The target is an ETS domain-containing protein from Protostomia.

Target sequence: GQIQLWQFLLELLSDCGNSSCITWEGTNGEFKMIDPDEVARRWGERKSKPNMNYDKMSRALRYYYDKNIMTKVHGKRYAYKFDFAGLAQTMQPATVDPVINA

Starting antibody Fv (each chain numbered sequentially, with H: for heavy, L: for light and no prefix for target residues): VH: QVQLVQSGAEVKKPGASVKVSCKASGYTITDYDMQWVRQAPGQGLEWMGEINPERDSAEYTENFKDRVTMTRDTSTSTVYMELSSLRSEDTAVYYCARDYETPRRGGRFDVWGQGTLVTVSS VL: DIQMTQSPSSLSASVGDRVTITCGASENIYISVNWYQQKPGKAPKLLIYGASNLEDGVPSRFSGSGSGTDFTLTISSLQPEDFATYYCQNTASEVITFGQGTKVEIK

Backbone model:
Amino acid sequence: GQIQLWQFLLELLSDCGNSSCITWEGTNGEFKMIDPDEVARRWGERKSKPNMNYDKMSRALRYYYDKNIMTKVHGKRYAYKFDFAGLAQTMQPATVDPVINA
Amino acid sequence: QVQLVQSGAEVKKPGASVKVSCKASGYTITDYDMQWVRQAPGQGLEWMGEINPERDSAEYTENFKDRVTMTRDTSTSTVYMELSSLRSEDTAVYYCARDYETPRRGGRFDVWGQGTLVTVSS
Amino acid sequence: DIQMTQSPSSLSASVGDRVTITCGASENIYISVNWYQQKPGKAPKLLIYGASNLEDGVPSRFSGSGSGTDFTLTISSLQPEDFATYYCQNTASEVITFGQGTKVEIK
């Protein structure tokens, strides 16, 4: 089915075999992209978007700040934090965010 | 005080290139992306693309990707936009703008340069 | 790309009038809309971010509202210094897009 970027990131994070490119760290919900270009490349593969890169993906993450799904971790490169309470309110499959599908 | 100061007006012939500078002060340029927006006379705002000064990586819109290059020099806190193969329809004011964000809100162009008029005429 | 359609394209109003400008997005962008003011010969100036947040230093007569696809910029009591063109901006997608602008003229 249709996958959203936040679902994809959780999928990667749930498998410790992906720790070379993305891993949980810090407080609950906080994660870091060790290899942001590889994470973006895999996202592009999943969405059949061969021109996906970190800059485009990171712009989609900024949309999640507005939706209270995610925040940027201050002072840490490529580090973000899920807001699981906000995420629960956004888990409505009929409403697809435009940044995630682009 | 955050400030973006752009290079002066340019007059160019079709086929030439122009390189506009945008010097930042009052903040560390690697903390935020820098945006480029142009405005043809009497027209609205057109986003051209962005540069991430930390990564030295850029994204361009389809209209410009074959003709634009954005670069930066962190030692002088300056970003550059170079547009090649100029045409008369490239006559416009070119702006740089800081893409400001906080952990709880997405980006916005909070500080703009004063603009650089580029006139392309034969 | 997400189109941002402003209405009206221009308007004339008197000092003290309440002015309302609308911006419609071609797709749901939640609250990822900013508003800018541009005076002749000057760079745009940020007024409102995230649909409804007033930028520091912007007079309180400016306000923004809306979510989803319909957004509004309101000037509660128009002042002579408010004649300008106003632009909405989509920040929800990979491609940043602006509305075509609304020119506000003071009678």
């Amino acid at each position: 089915g249709q996958i959203q970027l936040w679902q994809f990131l959780l999928e990667l994070l749930s498998d410790c075999g992906n720790s070379s490119c993305i891993t949980w760290e810090g407080t609950n919900g906080e994660f870091k992209m060790i290899d942001p270009d590889e994470v973006a490349r895999r996202w592009g593969e999943r969405k059949s978007k061969p021109n996906m890169n970190y800059d485009k993906m990171s712009r989609a993450l900024r949309y999640y700040y507005d939706k209270n799904i995610m925040t940027k971790v201050h002072g840490k490169r490529y580090a973000y934090k899920f807001d699981f309470a906000g995420l629960a309110q956004t888990m409505q499959p009929a409403t697809v965010d435009p940044v995630i599908n682009a | 005080q955050v400030q973006l100061v752009q290079s002066g007006a340019e007059v160019k012939k079709p086929g030439a290139s122009v390189k506009v500078s945008c010097k930042a002060s009052g903040y560390t340029i690697t903390d935020y992306d820098m945006q480029w927006v142009r405005q043809a006379p009497g027209q609205g705002l057109e986003w051209m693309g962005e540069i991430n000064p930390e990564r030295d990586s850029a994204e361009y819109t389809e209209n410009f990707k074959d003709r634009v290059t954005m670069t930066r020099d962190t030692s002088t806190s300056t970003v550059y936009m170079e547009l090649s193969s100029l045409r008369s329809e490239d006559t416009a004011v070119y702006y740089c703008a800081r893409d400001y964000e906080t952990p709880r809100r997405g980006g916005r162009f909070d500080v703009w340069g004063q603009g650089t008029l580029v006139t392309v005429s034969s | 790309d997400i189109q941002m359609t402003q209405s009206p394209s221009s308007l004339s109003a008197s000092v003290g009038d309440r002015v309302t400008i609308t911006c419609g997005a071609s797709e749901n962008i939640y609250i990822s809309v900013n508003w800018y003011q541009q005076k002749p010969g000057k760079a745009p100036k940020l007024l409102i971010y995230g649909a409804s947040n007033l930028e520091d230093g912007v007079p309180s007569r400016f306000s923004g509202s809306g979510s989803g696809t319909d957004f509004t910029l309101t000037i509660s009591s128009l002042q002579p210094e408010d004649f300008a063109t106003y632009y909405c901006q989509n920040t929800a997608s990979e491609v940043i897009t602006f509305g075509q602008g609304t020119k506000v003229e003071i009678k």

Every structure and outcome here is a computational prediction, not a measurement.

## Isoleucine at H:103

Suppose we introduce H:P103I. Is binding predicted to drop? Yes, so the starting design remains the incumbent, our best so far. This CDR-H3 proline only grazes target Y65, M70, T71 and K72, yet with isoleucine the antibody cannot be placed confidently. The rigid ring may help shape the loop.

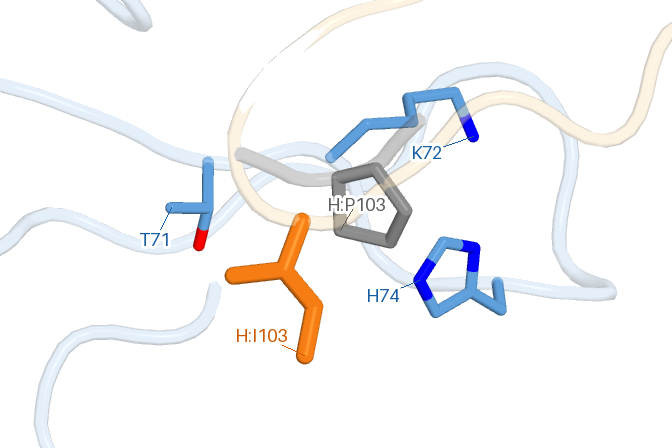
H:P103I near T71, K72 and H74, with the old side chain gray, the new one orange and target residues blue. Dashes in these pictures mark polar contacts in a single prediction; only those that persist from model to model count as bonds in the text.

## Edits at H:55, L:29 and L:30

Is H:R55T/L:I29A/L:Y30Q expected to raise affinity? No, a large decrease is expected. In the incumbent, H:R55 forms a salt bridge with target D37, rests against Y54 and hydrogen-bonds to Y78. L:Y30 lies against Y63, D66 and K67, while L:I29 is peripheral. No reliable complex emerges. Losing the arginine and the aromatic ring plausibly hurts, but their effects cannot be separated.

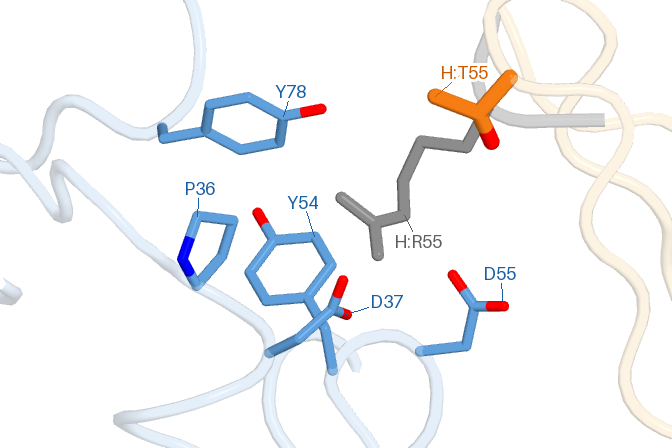
H:R55T, overlaid on the earlier design's pose, near target P36, D37, Y54, D55 and Y78.

## Edits at H:54, L:29 and L:31

Does H:E54P/L:I29M/L:I31F gain or lose affinity? It is predicted to lose a great deal. Proline removes the acid that pairs with target R77, while the CDR-L1 edits alter L:I31, which sits against D66, and the lightly engaged L:I29. With the variant's placement uncertain, any of them could be responsible.

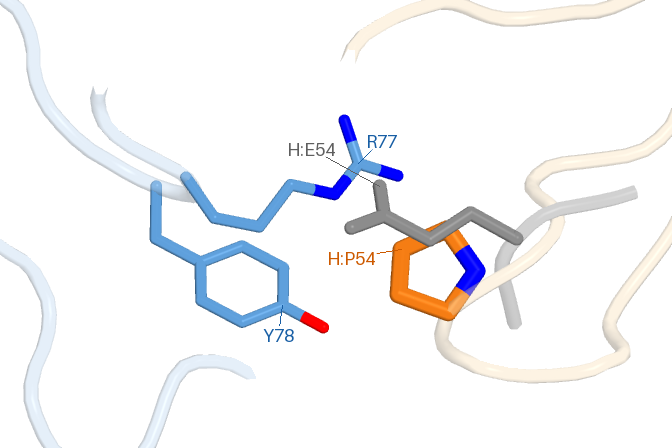
H:E54P beside target R77 and Y78.

## Asparagine at H:57

How would binding shift with H:S57N? It is predicted to weaken. This CDR-H2 serine hydrogen-bonds to target D55. Asparagine can form hydrogen bonds too, but may be too long for the spot, although there is no dependable structure to confirm that.

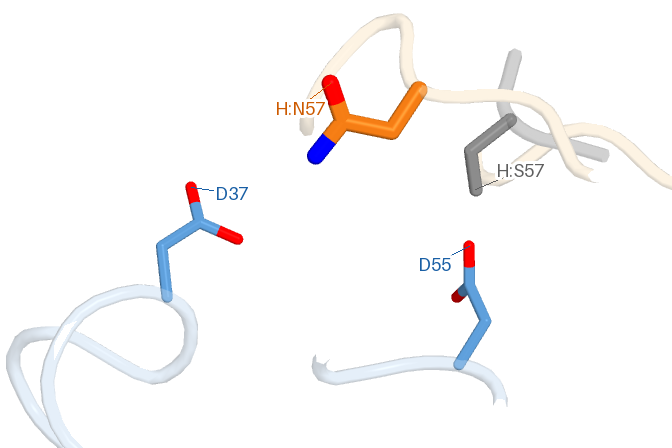
H:S57N beside target D37 and D55.

## Edits at H:54, H:59 and H:106

Is H:E54D/H:E59Y/H:G106T bad news for binding? Yes, predicted binding falls. The edits shorten the acid paired with target R77, remove the one paired with K56, and add a branched side chain where the CDR-H3 backbone hydrogen-bonds to D66. Each could disturb the fit, and the modelled complex is too uncertain to say which does.

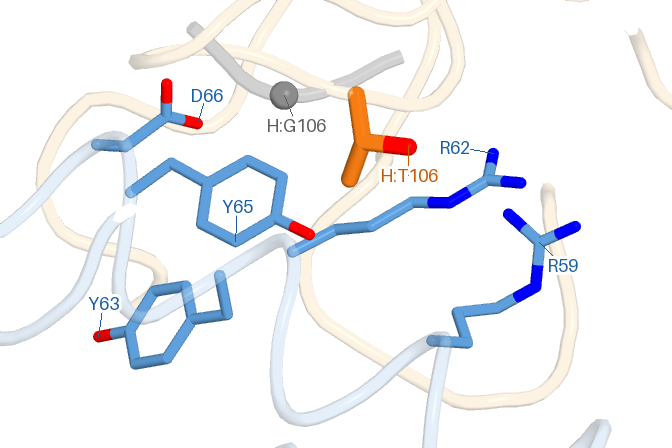
H:G106T, overlaid on the earlier design's pose, among target R59, R62, Y63, Y65 and D66.

## Edits at H:58, L:31 and L:93

Where does H:A58V/L:I31V/L:S93R land relative to the incumbent? Far below it in predicted binding. Beforehand, H:A58 skims target D55, L:I31 leans on D66, and L:S93 brushes R59 and V99. Afterward, no clear binding mode appears. An arginine near R59 might be repelled, but that edit is not tested alone.

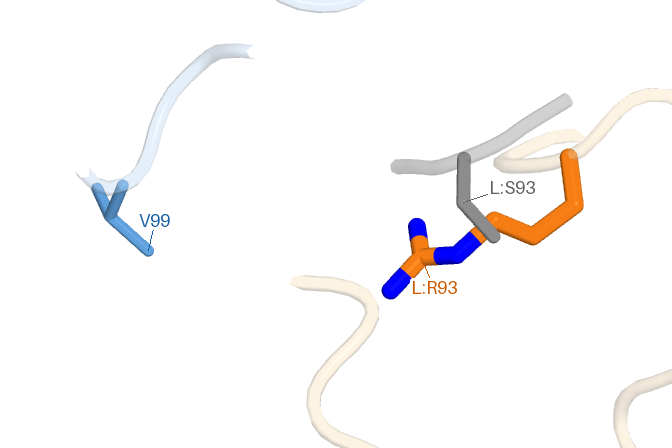
L:S93R beside target V99.

## Serine at H:99

Suppose we make H:D99S. Is binding predicted to drop? Yes, sharply. This CDR-H3 aspartate forms salt bridges with target R59 and R62, and without it the antibody finds no convincing position. A neutral serine presumably cannot balance those neighboring positive charges.

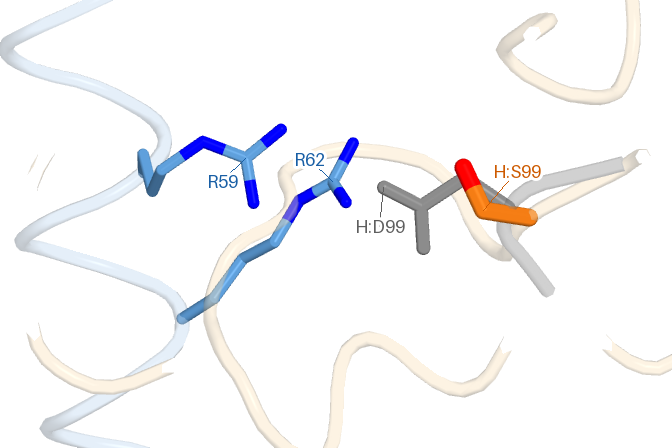
H:D99S, overlaid on the earlier design's pose, with target R59 and R62.

## Tyrosine at H:53

Is H:P53Y expected to increase affinity? Yes, a large increase is expected, and this variant becomes the incumbent. The CDR-H2 proline has no lasting contact with the target, whereas tyrosine just reaches R62, K72 and H74.

Such light contact seems too little to explain the gain, which may come from the loop settling differently. H:D33 gains a salt bridge with R59, and H:N52 now meets D55 and hydrogen-bonds to S58. In exchange, H:E54 loses its salt bridge with R77, H:R55 its hydrogen bond to Y78, and H:E101 its close fit against R62.

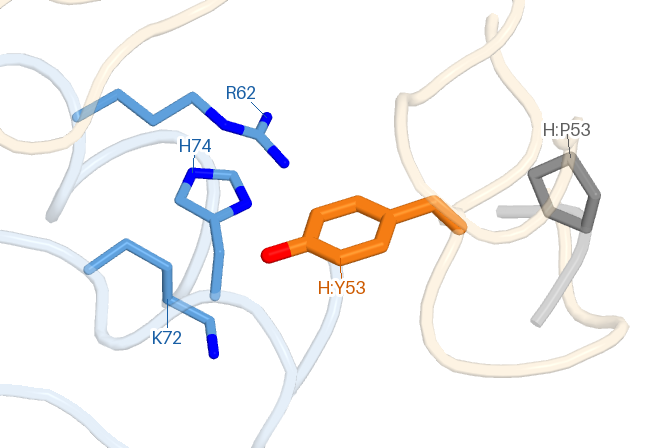
H:P53Y near target R62, K72 and H74, with the earlier design overlaid on the variant's pose.

## Aspartate at H:59

Does H:E59D gain or lose affinity? It is predicted to gain, and the edit is carried forward. The glutamate hydrogen-bonds to target N53 but holds its charge close to the acidic D55. Aspartate stays against D55 and K56 and forms salt bridges with K56 and R59, so the shorter acid seems to place its charge better.

Nearby, H:D33 and H:D99 give up their salt bridges with R59, while H:W47 and L:E94 pick up contacts with that arginine. L:E94 also pairs with K49.

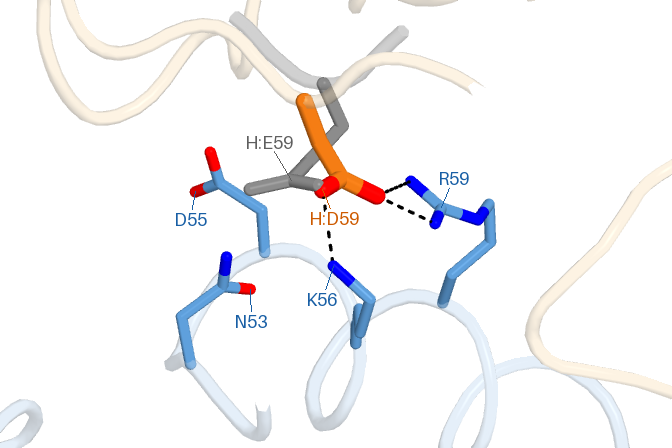
H:E59D among target N53, D55, K56 and R59.

## Arginine at H:50

How would binding shift with H:E50R? It is predicted to weaken greatly. The CDR-H2 glutamate lies against target R59 and forms a salt bridge with it. Arginine keeps the contact but sets positive charge beside positive charge, the likely source of the damage. R59 also loses its hold on H:W47 and H:D59, although it pairs with H:D99 again.

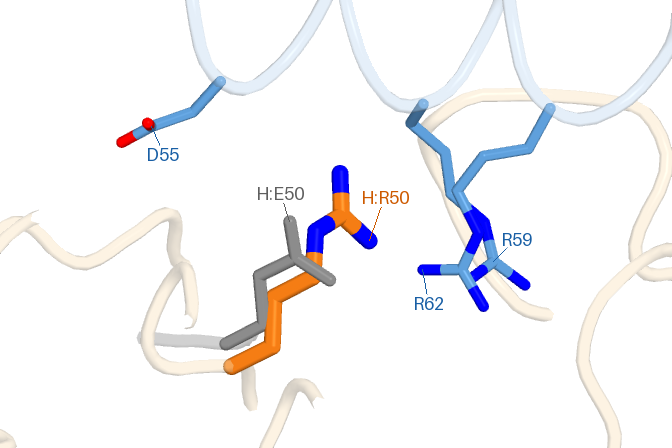
H:E50R near target D55, R59 and R62.

## Glutamine at H:104

Is H:R104Q bad news for binding? It is neither good nor bad: predicted binding stays about level, and the incumbent stands. The CDR-H3 arginine rests on target T71 and forms a salt bridge with D83, while glutamine merely brushes Y65. H:P103 also slips off H74. These contacts apparently add little on balance.

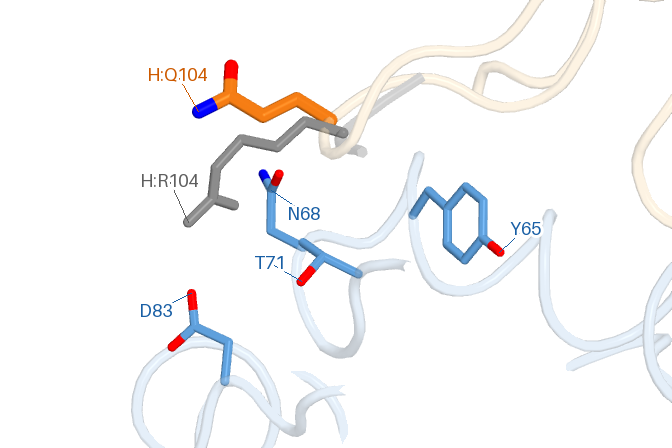
H:R104Q near target Y65, N68, T71 and D83.

## Glycine at H:57

Where does H:S57G land relative to the incumbent? Below it in predicted binding. Removing the serine side chain reduces a hydrogen bond with target D55 to a faint touch. That lost bond is the simplest explanation, though glycine may also loosen the loop.

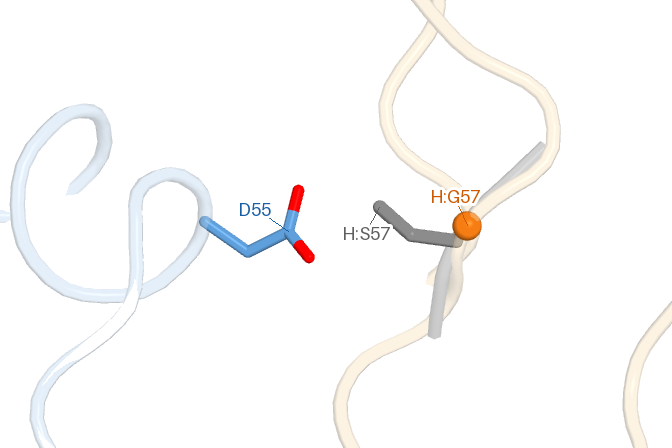
H:S57G beside target D55.

## Aspartate at H:57

Suppose we introduce H:S57D. Is binding predicted to drop? Yes, steeply. Aspartate also loses the hydrogen bond and hardly meets target D55. Offering an acid to another acid probably adds repulsion, which would explain why it fares worse than glycine.

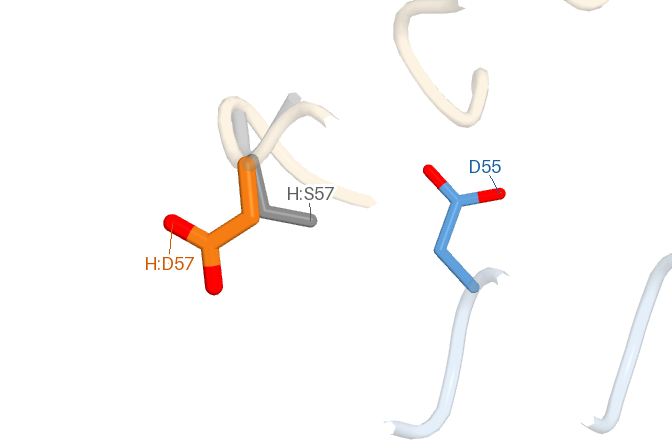
H:S57D beside target D55.

## Asparagine at H:33

Is H:D33N expected to increase affinity? Yes, an increase is expected, and the edit joins the incumbent. By now this CDR-H1 aspartate forms a salt bridge with target R62, which asparagine only grazes. The contacts do not explain why giving that up helps.

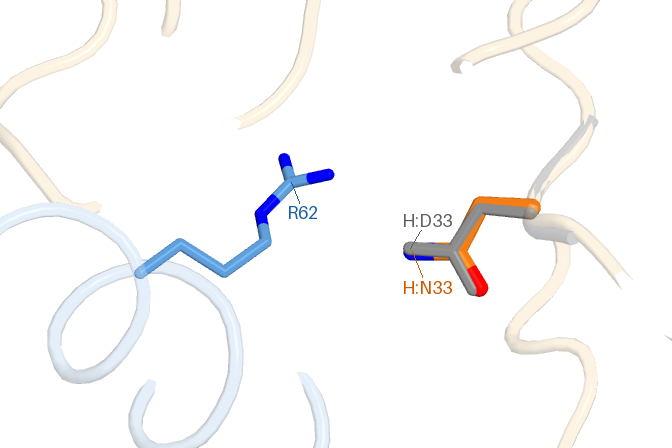
H:D33N beside target R62.

## Edits at H:50, L:91 and L:93

Does H:E50D/L:T91I/L:S93T gain or lose affinity? It is predicted to gain, and all three edits are kept. H:D50 preserves the close contact and salt bridge with target R59 on a shorter side chain. In CDR-L3, L:I91 lightly touches R62 where threonine had no stable contact, and L:T93 skims A60 as well as R59. The fit may be subtly better, but no single edit can take the credit.

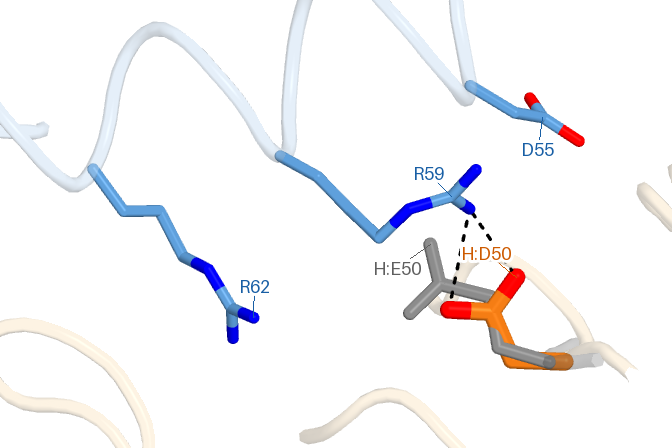
H:E50D near target D55, R59 and R62.

## Glutamine at H:50

How would binding shift with H:D50Q? It is predicted to weaken greatly. Neutral glutamine loses the salt bridge and scarcely reaches target R59. Elsewhere, H:N52 loses its hydrogen bond to S58, H:P103 its backbone bond to K72, and H:R104 its contact with T71. Both acids work at H:50 while arginine and glutamine do poorly, suggesting that negative charge here anchors the wider interface.

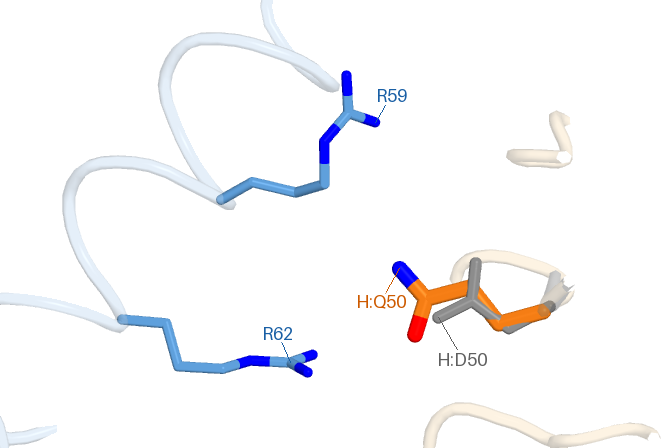
H:D50Q near target R59 and R62, with the earlier design overlaid on the variant's pose.

## Leucine at L:91

Is L:I91L bad news for binding? No, predicted binding is about the same, and the incumbent keeps its isoleucine. Both side chains make only glancing contact with target R62, so the position of the branch seems to matter little.

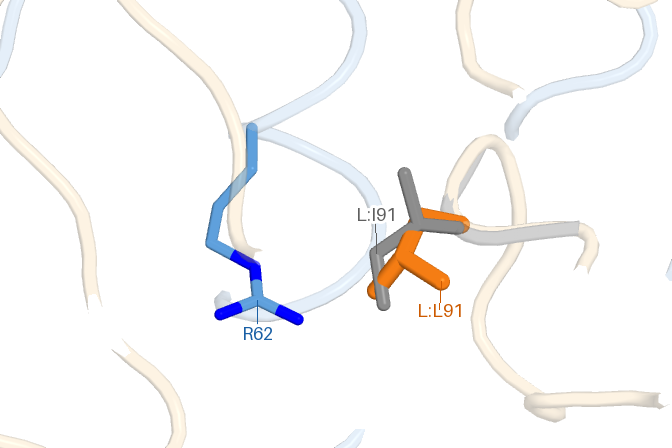
L:I91L beside target R62.

## Edits at H:50, H:59 and H:103

Where does H:D50W/H:D59Y/H:P103H land relative to the incumbent? Far below it in predicted binding. Bulky aromatics replace the acids that hold target R59 and K56, and histidine replaces a proline that sits against H74 and bonds backbone to backbone with K72. No trustworthy complex results. The loss fits the apparent need for an acid at H:50, though all three edits may contribute.

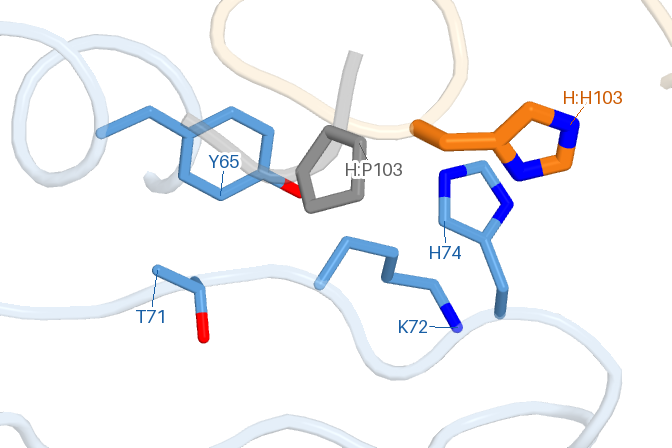
H:P103H, overlaid on the earlier design's pose, near target Y65, T71, K72 and H74.

## What this target wants

The best design carries H:D33N/H:E50D/H:P53Y/H:E59D/L:T91I/L:S93T. Its interface is modelled with confidence, and its predicted binding is far better than that of the starting antibody.

Final sequence: VH: QVQLVQSGAEVKKPGASVKVSCKASGYTITDYNMQWVRQAPGQGLEWMGDINYERDSADYTENFKDRVTMTRDTSTSTVYMELSSLRSEDTAVYYCARDYETPRRGGRFDVWGQGTLVTVSS VL: DIQMTQSPSSLSASVGDRVTITCGASENIYISVNWYQQKPGKAPKLLIYGASNLEDGVPSRFSGSGSGTDFTLTISSLQPEDFATYYCQNIATEVITFGQGTKVEIK

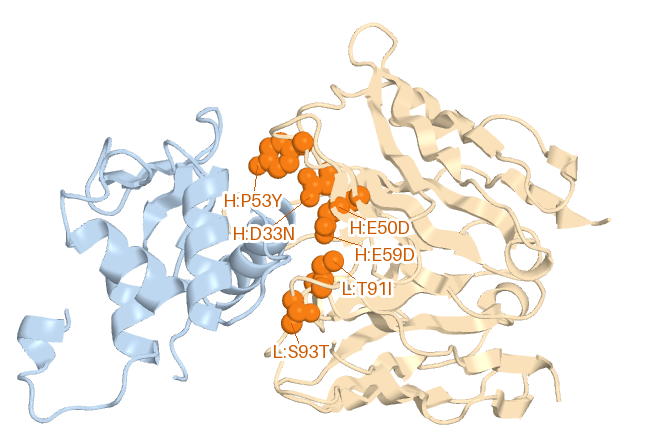
The final complex, with the target pale blue, the binder pale orange and side chains that differ from the start as orange spheres.

Above all, the predictions favor well-placed acids facing target K56, R59 and R62. That means an acid at H:50, aspartate over glutamate at H:59, and aspartate retained at H:99. More negative charge is not always better, since H:33 prefers asparagine. They also favor tyrosine at H:53, serine at H:57 to hydrogen-bond with D55, and proline at H:103.

Around this core, H:E54 pairs with K72, H:R55 with D37, H:E101 with R62 and H:R105 with D66, while L:Y30 covers Y63, D66 and K67. These look worth keeping, though none is tested alone. There is more freedom at H:104, which tolerates glutamine, and L:91, which tolerates leucine.

The predictions argue against a positive or neutral residue at H:50, against removing the charge at H:99, and against replacing H:S57, especially with an acid.